A nanobody against uroporphyrinogen-III C-methyltransferase

The surface this nanobody covers is made mainly of an exposed strand, a helix and the loop that joins them, with small nonpolar side chains lying among charged ones. It belongs to uroporphyrinogen-III C-methyltransferase from Betaproteobacteria, possibly just one domain of the enzyme. All structures and binding effects described here come from computation rather than measurement.

Target sequence: MASETPAVGSVCIVGAGPGPADLMTLRALNRLQQAQVVVHDRLIAEDVLALIPATARRVYVGKALGHHAVPQEEIHALLVAHARQGLRVVRLKGGDPFVFGRGGEEVLALQAAGIAFEVVPGVTAASGCSAAAGIPLTHRHLAASCVFLPGHLADAQASHDWQALARAGQTLVFYMGVQRLAQIAQALIAHGLPPDTPAAIVQDGTRPTQRVLAHPLRLLVEIAPPYGPRPGLLIVGETVRLSPSYEENAHV

Starting nanobody: EVQLQASGGGLVQPGGSLRLSCAASGITLSRQFVSWYRQAPGKQREVVATIFPSGSTAYQDSVEGRFTISRDMAKNTVYLQMNSLKPEDTAVYFCNALNVNEPPSDYWGQGTQVTVSS

Predicted structure:
């Protein structure tokens, strides 16, 4: 299949993957290199940003969690305006646009404005970080399913069924869950999860600054250091035991 | 007609400060997406900071905490306060305004040179 040049006046919503440029898809790279405008946030790695054509306008719209956020409707207005100028626009998002990336909201806005669009998938953080940490998300006899969950309890309507989440045979991945480790652990244990269920925190997964702590959940809660604003995943389930980083006991 | 005039550049020592101004005629800047860009010799033009119609701001990582974008609605002017300047901040700085409410239109000011050297 020939690499198609995107139509002028269109928006490609592109997943950049979990970190480094070599974890981008070939389609993501193709669309990024043909962009006339790239709208991106803070979570995009520098080596990915370096792939943006010199001729493309870069528009920065995001801050890390905990800073003044740009209203999502203003991001939508920006995408629509550049597309209406007849430009090939890339909305570059960390991970995958449809996995806690608000890509669905962007699609709805583009549809309502009559703007042609494409969604290009990316390696979501759960997949990238699990591979980098040696934690399979599914495994015969240990986990038949994997559940992706937001870490902010106020925003986690799907995760309010803590009884279902506390069951064996699945892997739970809490995006941004490191900051809420104690609260998440308390909820799972209170609803029947064994306290010694393996769990891991993965910060900066796929990157040189990666940190992995993998222990029984109860121990992980006790020993995890205070965390700054850096994003991280909390992974809970028996497959964590397969990681080279897994330690049943903390010997410090 | 729409005109953006960037000013305030100059020569400054490392650690110093400058304030850039982007004054507009023919449009109301508080209703626009207004960005400061910079371009060093031999480098790509890069976005430094943006102020949105809501008043929300976004900054490039390398300038966050040192630069502040703001606006004065009465003067129809957007500012870039640049503190703790470093040699790597040396560049021509440009302001840009994007109007999203009409047929979209895009306006650029002339550049203003910022030089940081000891």
């Amino acid at each position: 299949m020939a690499s198609e040049t995107p139509a002028v006046g269109s928006v490609c919503i592109v997943g950049a993957g979990p970190g480094p440029a070599d974890l981008m898809t070939l389609r993501a790279l193709n669309r990024l290199q043909q962009a006339q405008v790239v709208v991106h946030d803070r979570l995009i790695a520098e080596d990915v940003l370096a792939l943006i054509p010199a001729t493309a306008r870069r528009v920065y719209v995001g801050k890390a969690l905990g800073h003044h956020a740009v209203p999502q409707e203003e991001i939508h207005a920006l995408l629509v305006a550049h597309a209406r100028q007849g430009l090939r626009v890339v909305r570059l998002k960390g991970g995958d646009p449809f996995v806690f990336g608000r890509g669905g909201e962007e699609v709805l806005a583009l549809q309502a404005a009559g703007i042609a669009f494409e969604v290009v998938p990316g390696v979501t953080a759960a997949s990238g970080c699990s591979a980098a940490a040696g934690i399979p998300l599914t495994h015969r006899h240990l986990a038949a399913s994997c559940v992706f969950l937001p870490g902010h309890l106020a925003d986690a309507q799907a995760s309010h069924d803590w009884q279902a989440l506390a069951r064996a045979g699945q892997t739970l991945v809490f995006y941004m869950g490191v900051q809420r480790l104690a609260q998440i652990a308390q909820a799972l244990i209170a609803h029947g999860l064994p306290p010694d269920t393996p769990a891991a925190i993965v910060q900066d997964g796929t990157r040189p600054t990666q940190r992995v702590l993998a222990h029984p959940l109860r121990l992980l809660v006790e020993i995890a250091p205070p965390y700054g604003p850096r994003p991280g995943l909390l992974i809970v389930g028996e497959t964590v035991r397969l990681s080279p980083s897994y330690e049943e006991n903390a010997h410090v | 007609e729409v005109q953006l005039q960037a000013s305030g550049g100059g020569l400054v020592q490392p650690g110093g400060s400058l304030r850039l101004s982007c004054a507009a005629s023919g449009i109301t800047l508080s209703r626009q997406f207004v960005s400061w860009y910079r371009q060093a010799p031999g480098k790509q033009r890069e976005v430094v900071a943006t102020i949105f119609p809501s008043g929300s701001t976004a900054y490039q990582d390398s300038v966050e905490g040192r630069f502040t974008i703001s606006r004065d609605m009465a003067k129809n002017t957007v500012y870039l306060q640049m503190n703790s300047l470093k040699p790597e901040d040396t560049a021509v700085y440009f302001c840009n305004a994007l109007n999203v409410n009409e047929p979209p239109s895009d306006y650029w000011g002339q550049g203003t040179q910022v030089t940081v050297s000891s």

Numbering runs sequentially along each chain, not by an antibody scheme. At the start, the binder's framework lies against the target strand from Arg57 to Tyr60, CDR1 and CDR2 meet the helix near Glu74, and CDR3 lies farther along it near Ala81. Each variant is compared with its parent, the best design so far.

The first variant combines Phe33Arg, Ser56Trp and Pro104Trp. In the parent, Phe33 of CDR1 packs against target Glu74 and Leu78, Ser56 of CDR2 touches Val70 and hydrogen-bonds to the Ala69 backbone, and Pro104 of CDR3 rests on Ala81, Arg84 and Gln85. Predicted binding is far weaker, and the parent stays. No reliable pose emerges, so crowding by the tryptophans and a charge beside Leu78 are only possible explanations.

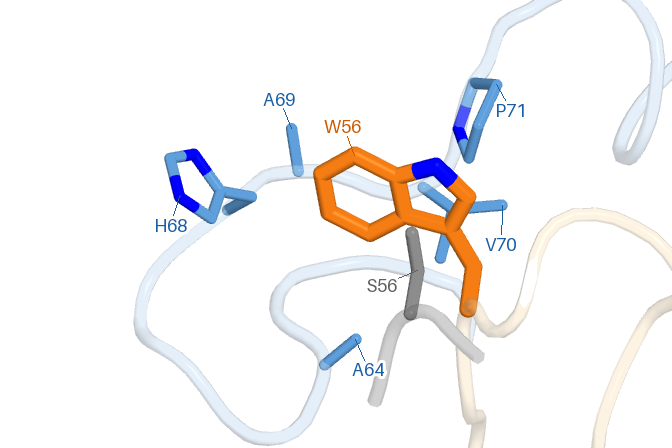
Ser56Trp near target Ala69, Val70 and Pro71, with the old side chain gray, the new one orange and target residues blue. Only one of the repeated predictions is pictured each time, with dashes for its possible hydrogen bonds; only those that persist from model to model count as bonds in the text.

Next come Phe52Tyr, Pro104Ile and Ser105Arg. Phe52 in CDR2 lies on target Val61, Val70 and Glu74, Pro104 sits on the helix, and Ser105 only grazes Gln85. This variant is a much poorer predicted binder, with no dependable placement. The tyrosine hydroxyl may suit the valines badly, or CDR3 may miss the rigidity of proline.

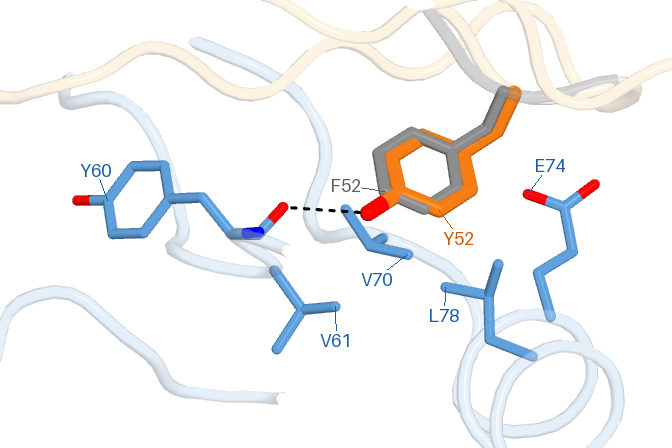
Phe52Tyr with target Val61, Val70, Glu74 and Leu78.

Phe33Tyr and Asp106Ser alter the ring that meets target Glu74 and Leu78 and the CDR3 acid that forms a salt bridge with target Arg57. The modelled interaction gets far weaker, and the pose becomes uncertain. Serine cannot supply the charge that paired with the arginine, though the added hydroxyl at 33 could also be responsible.

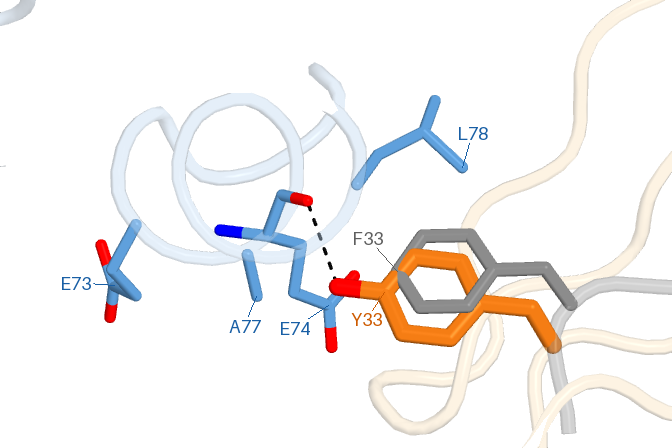
Phe33Tyr beside target Glu74, Ala77 and Leu78.

Another variant brings together Pro53Thr and Tyr59Val in CDR2 with Asp106Glu. Pro53 packs against target Glu74, Tyr59 brushes Tyr60, and Asp106 pairs with Arg57. Predicted binding is stronger, and this becomes the parent. Thr53 hydrogen-bonds to target Glu74 through both backbone and side chain, using an amide hydrogen and a hydroxyl that proline lacks. The longer Glu106 keeps the salt bridge and also hydrogen-bonds to target Gln85, while Val59 makes only glancing contact. The added bonds probably help, although no substitution is tested alone.

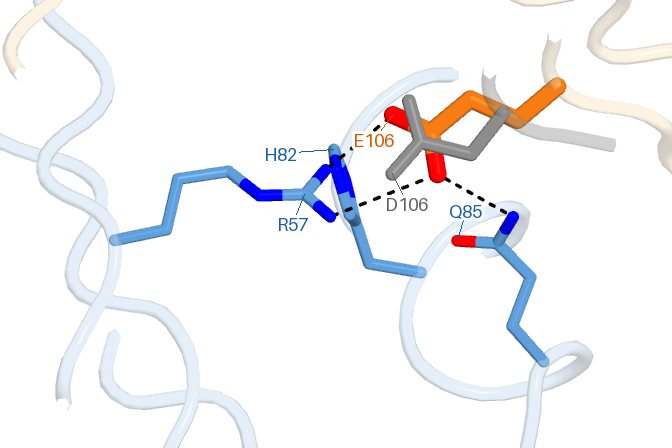
Asp106Glu with target Arg57, His82 and Gln85.

Ser56Tyr, Val59Leu and Glu102Leu are made on this new parent. Ser56 touches target Val70, Val59 skims Tyr60 and Gly62, and Glu102 in CDR3 forms a salt bridge with Arg84. The combination is expected to reduce affinity sharply and is dropped. There is no trustworthy pose to inspect, but leucine cannot keep the salt bridge, and a ring at 56 may fit poorly against the target loop.

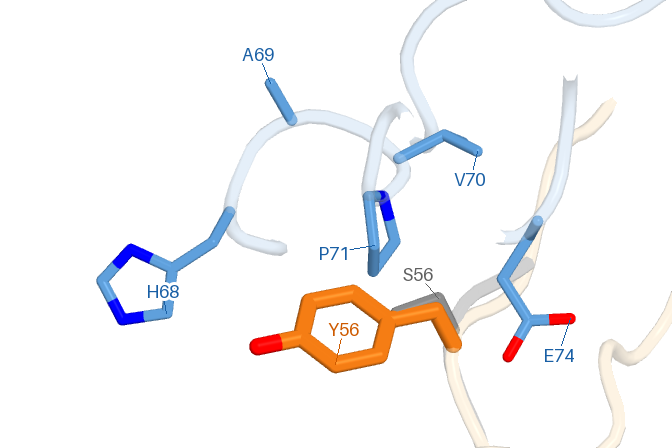
Ser56Tyr near target Ala69, Val70 and Pro71.

Phe52Leu and Thr53Ser change neighbors in CDR2, where Phe52 now contacts target Val70 and Glu74, and Thr53 hydrogen-bonds to Glu74. The result is a far poorer predicted binder that cannot be placed with confidence. Since serine retains a hydroxyl, loss of the broad aromatic face at 52 is the more tempting explanation, though the threonine methyl may matter too.

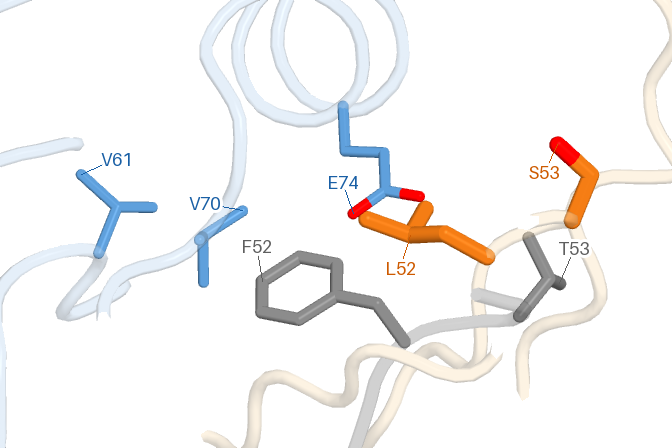
Phe52Leu and Thr53Ser with target Val61, Val70 and Glu74.

Phe52Trp is then paired with Ala58Asn, also in CDR2. Phe52 has the same target partners, Val70 and Glu74, and Ala58 lies against Tyr60 and Val61. The modelled interaction gets stronger, and both substitutions are carried forward. Trp52 spans target Val61, Val70, Glu74 and Leu78, while Asn58 hydrogen-bonds to the Tyr60 backbone and touches Val70. The larger ring plausibly fills the nonpolar patch between strand and helix, and the amide suits exposed backbone, so either or both could account for the gain.

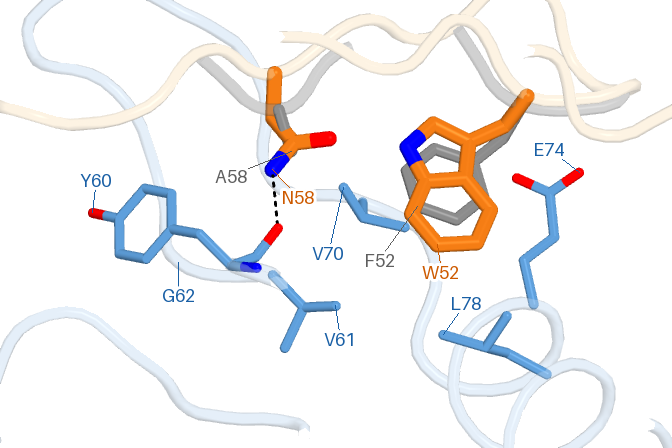
Phe52Trp and Ala58Asn with target Tyr60, Val61, Val70, Glu74 and Leu78.

Val34Met and Val100Thr follow. Val34 in CDR1 has no consistent contact with the target, and Val100 in CDR3 packs against target Ala77 and Ala81. Together they are expected to enhance affinity, and the variant takes over as parent. Met34 still makes no steady contact, and Thr100 covers the same alanines. Elsewhere, binder Asp61 gains packing on target Tyr60 and loses it on Arg42, and binder Gln44 gives up a hydrogen bond. These contacts do not explain the improvement.

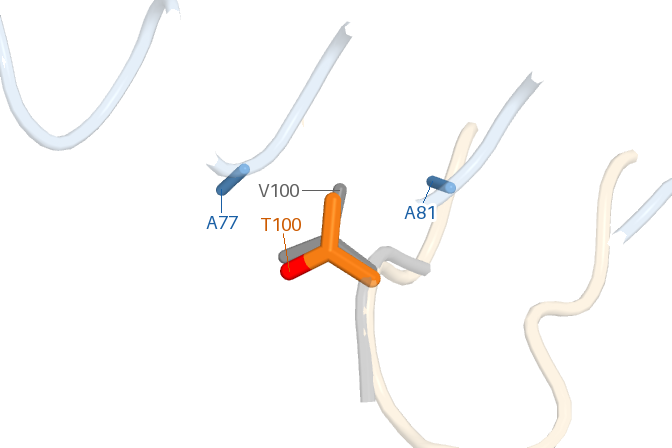
Val100Thr against target Ala77 and Ala81.

Glu102Asn and Pro104Leu both fall in CDR3, where Glu102 pairs with target Arg84 and Pro104 rests on Ala81 and Arg84. Predicted binding is weaker, so the parent is kept. Asn102 makes no lasting contact and Leu104 only grazes target Gln85, while binder Pro103 now meets Ala81 and Gln85. The salt bridge from binder Glu46 to target Arg58 also disappears. The loop seems to rearrange, with new contacts that do not make up for the old.

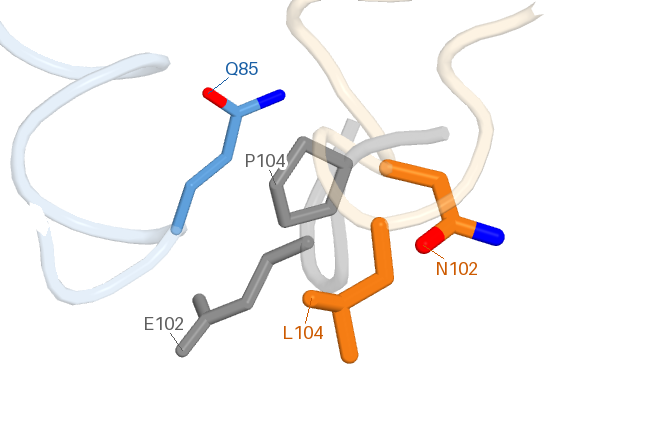
Pro104Leu and Glu102Asn near target Gln85, with the parent overlaid on the variant's pose.

Pro104Tyr and Glu106Asn replace the same proline and the glutamate that links target Arg57 and Gln85. The modelled interaction gets much weaker, leaving no credible pose. Asparagine is shorter and uncharged, so the salt bridge cannot survive, and tyrosine may not fit where the compact proline meets the helix.

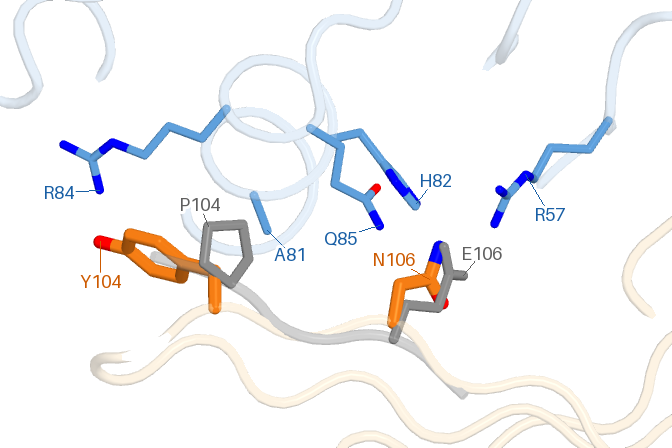
Pro104Tyr and Glu106Asn on the parent's pose, with target Arg57, Ala81, Arg84 and Gln85.

Ser56Gly, Thr57Phe and Asn58Thr rewrite a stretch of CDR2. Ser56 and Thr57 lightly touch target Pro71 and His68, respectively, and Asn58 bonds to the Tyr60 backbone and contacts Val70. This is a much poorer predicted binder. Gly56 has no steady partner, Phe57 packs against target Leu65 and forms a backbone hydrogen bond with it, and Thr58 meets Ala64. Meanwhile binder Arg45 loses its backbone bond to target Arg58, and binder Glu46 its salt bridge there. Contact with the target loop appears to come at the cost of the hold on the strand.

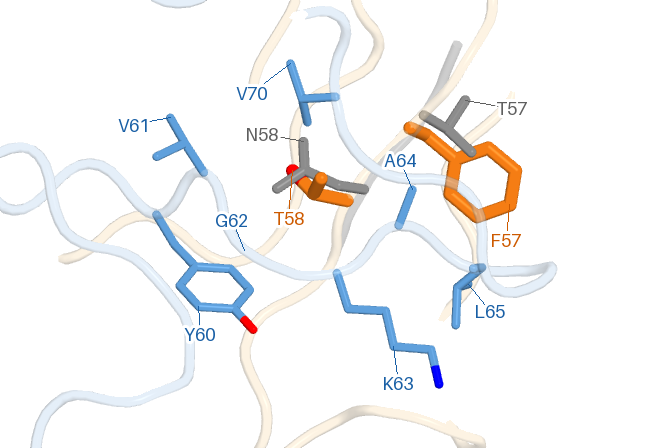
Asn58Thr and Thr57Phe with target Tyr60, Ala64, Leu65 and Val70.

Asn58Leu and Asn96Val exchange amides for nonpolar groups. Asn58 bonds to the target Tyr60 backbone, whereas Asn96 in CDR3 hardly reaches Arg57. The pair is expected to reduce affinity greatly, and the binding position is unresolved. Leucine cannot make the side-chain hydrogen bond, a likely cost, although the change at 96 might also disturb the nanobody itself.

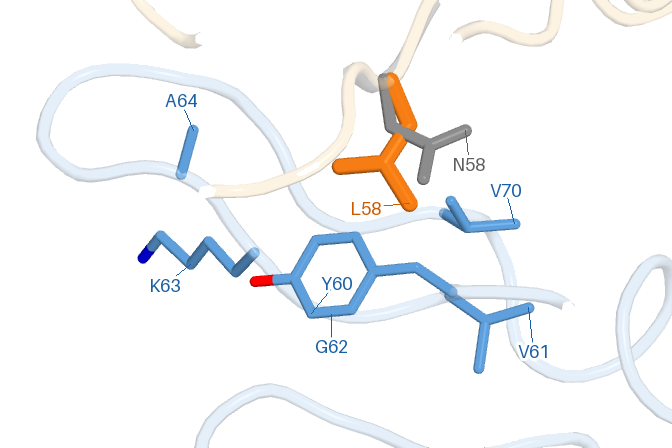
Asn58Leu on the parent's pose, near target Tyr60, Val61 and Val70.

In the variant with Trp52Leu, Ser56Trp and Leu98Val, the old residues are the tryptophan over target Val61, Val70, Glu74 and Leu78, a serine skimming Pro71, and a CDR3 leucine against Ala81. Predicted binding is far weaker, with no convincing pose. Smaller side chains at 52 and 98 may leave gaps, and a bulky one at 56 again accompanies a loss.

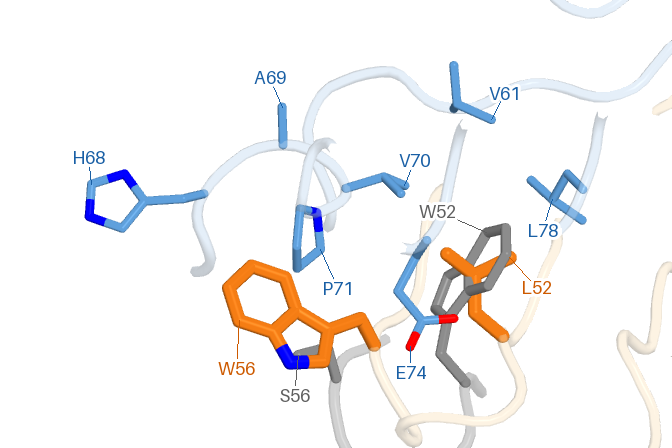
Trp52Leu and Ser56Trp with target Val61, Val70, Pro71, Glu74 and Leu78.

Phe33His, Ser54Thr and Glu106Lys come next. Phe33 covers target Glu74, Ala77 and Leu78, Ser54 in CDR2 hydrogen-bonds to Glu74, and Glu106 engages Arg57 and Gln85. The modelled interaction gets far weaker, and no reliable arrangement is found. A lysine facing target Arg57 would turn attraction into repulsion, though the other substitutions may contribute.

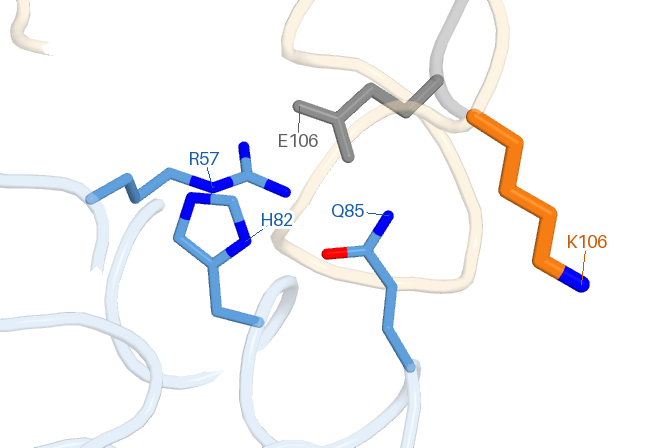
Glu106Lys on the parent's pose, with target Arg57, His82 and Gln85.

Phe33Asp and Trp52Phe change the aromatic residues that share target Glu74 and Leu78. The variant is a far poorer predicted binder, again without a dependable pose. Phenylalanine at 52 supported a pose in earlier parents, so suspicion falls mainly on Asp33, which removes a ring and puts an acid near target Glu74.

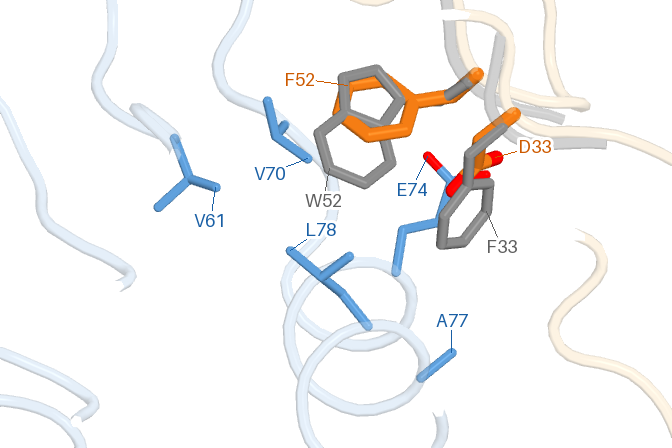
Trp52Phe and Phe33Asp on the parent's pose, with target Val61, Val70, Glu74, Ala77 and Leu78.

The best design overall carries Val34Met, Phe52Trp, Pro53Thr, Ala58Asn, Tyr59Val, Val100Thr and Asp106Glu. Its predicted binding is far stronger than that of the starting nanobody, and its interface is modelled with confidence.

Final nanobody: EVQLQASGGGLVQPGGSLRLSCAASGITLSRQFMSWYRQAPGKQREVVATIWTSGSTNVQDSVEGRFTISRDMAKNTVYLQMNSLKPEDTAVYFCNALNTNEPPSEYWGQGTQVTVSS

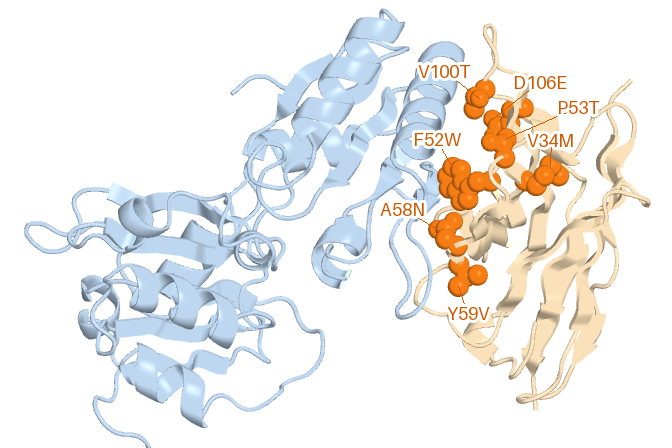
The whole final complex, with the target pale blue, the binder pale orange and side chains that differ from the start as orange spheres.

Because substitutions were always grouped, preferences at single positions remain inferences. The predictions favor aromatic cover for the target patch around Val61, Val70 and Leu78, supplied by binder Phe33 and Trp52. They favor hydrogen-bond donors for target Glu74, from binder Thr53 and Ser54, and an amide at binder position 58 for the target Tyr60 backbone. Along the helix, binder Leu98, Thr100 and Pro104 provide close packing on target Ala81.

The target's arginines are best met by acids in these models: binder Glu106 for Arg57, Glu102 for Arg84, Glu46 for Arg58, and Asp61 and Glu64 for Arg42. The framework's backbone pairing with target Arg58 also looks worth preserving. The predictions argue against more polar residues at binder position 33, leucine at 52, large rings at 56, replacing Pro104, and removing or reversing the charge at 102 or 106.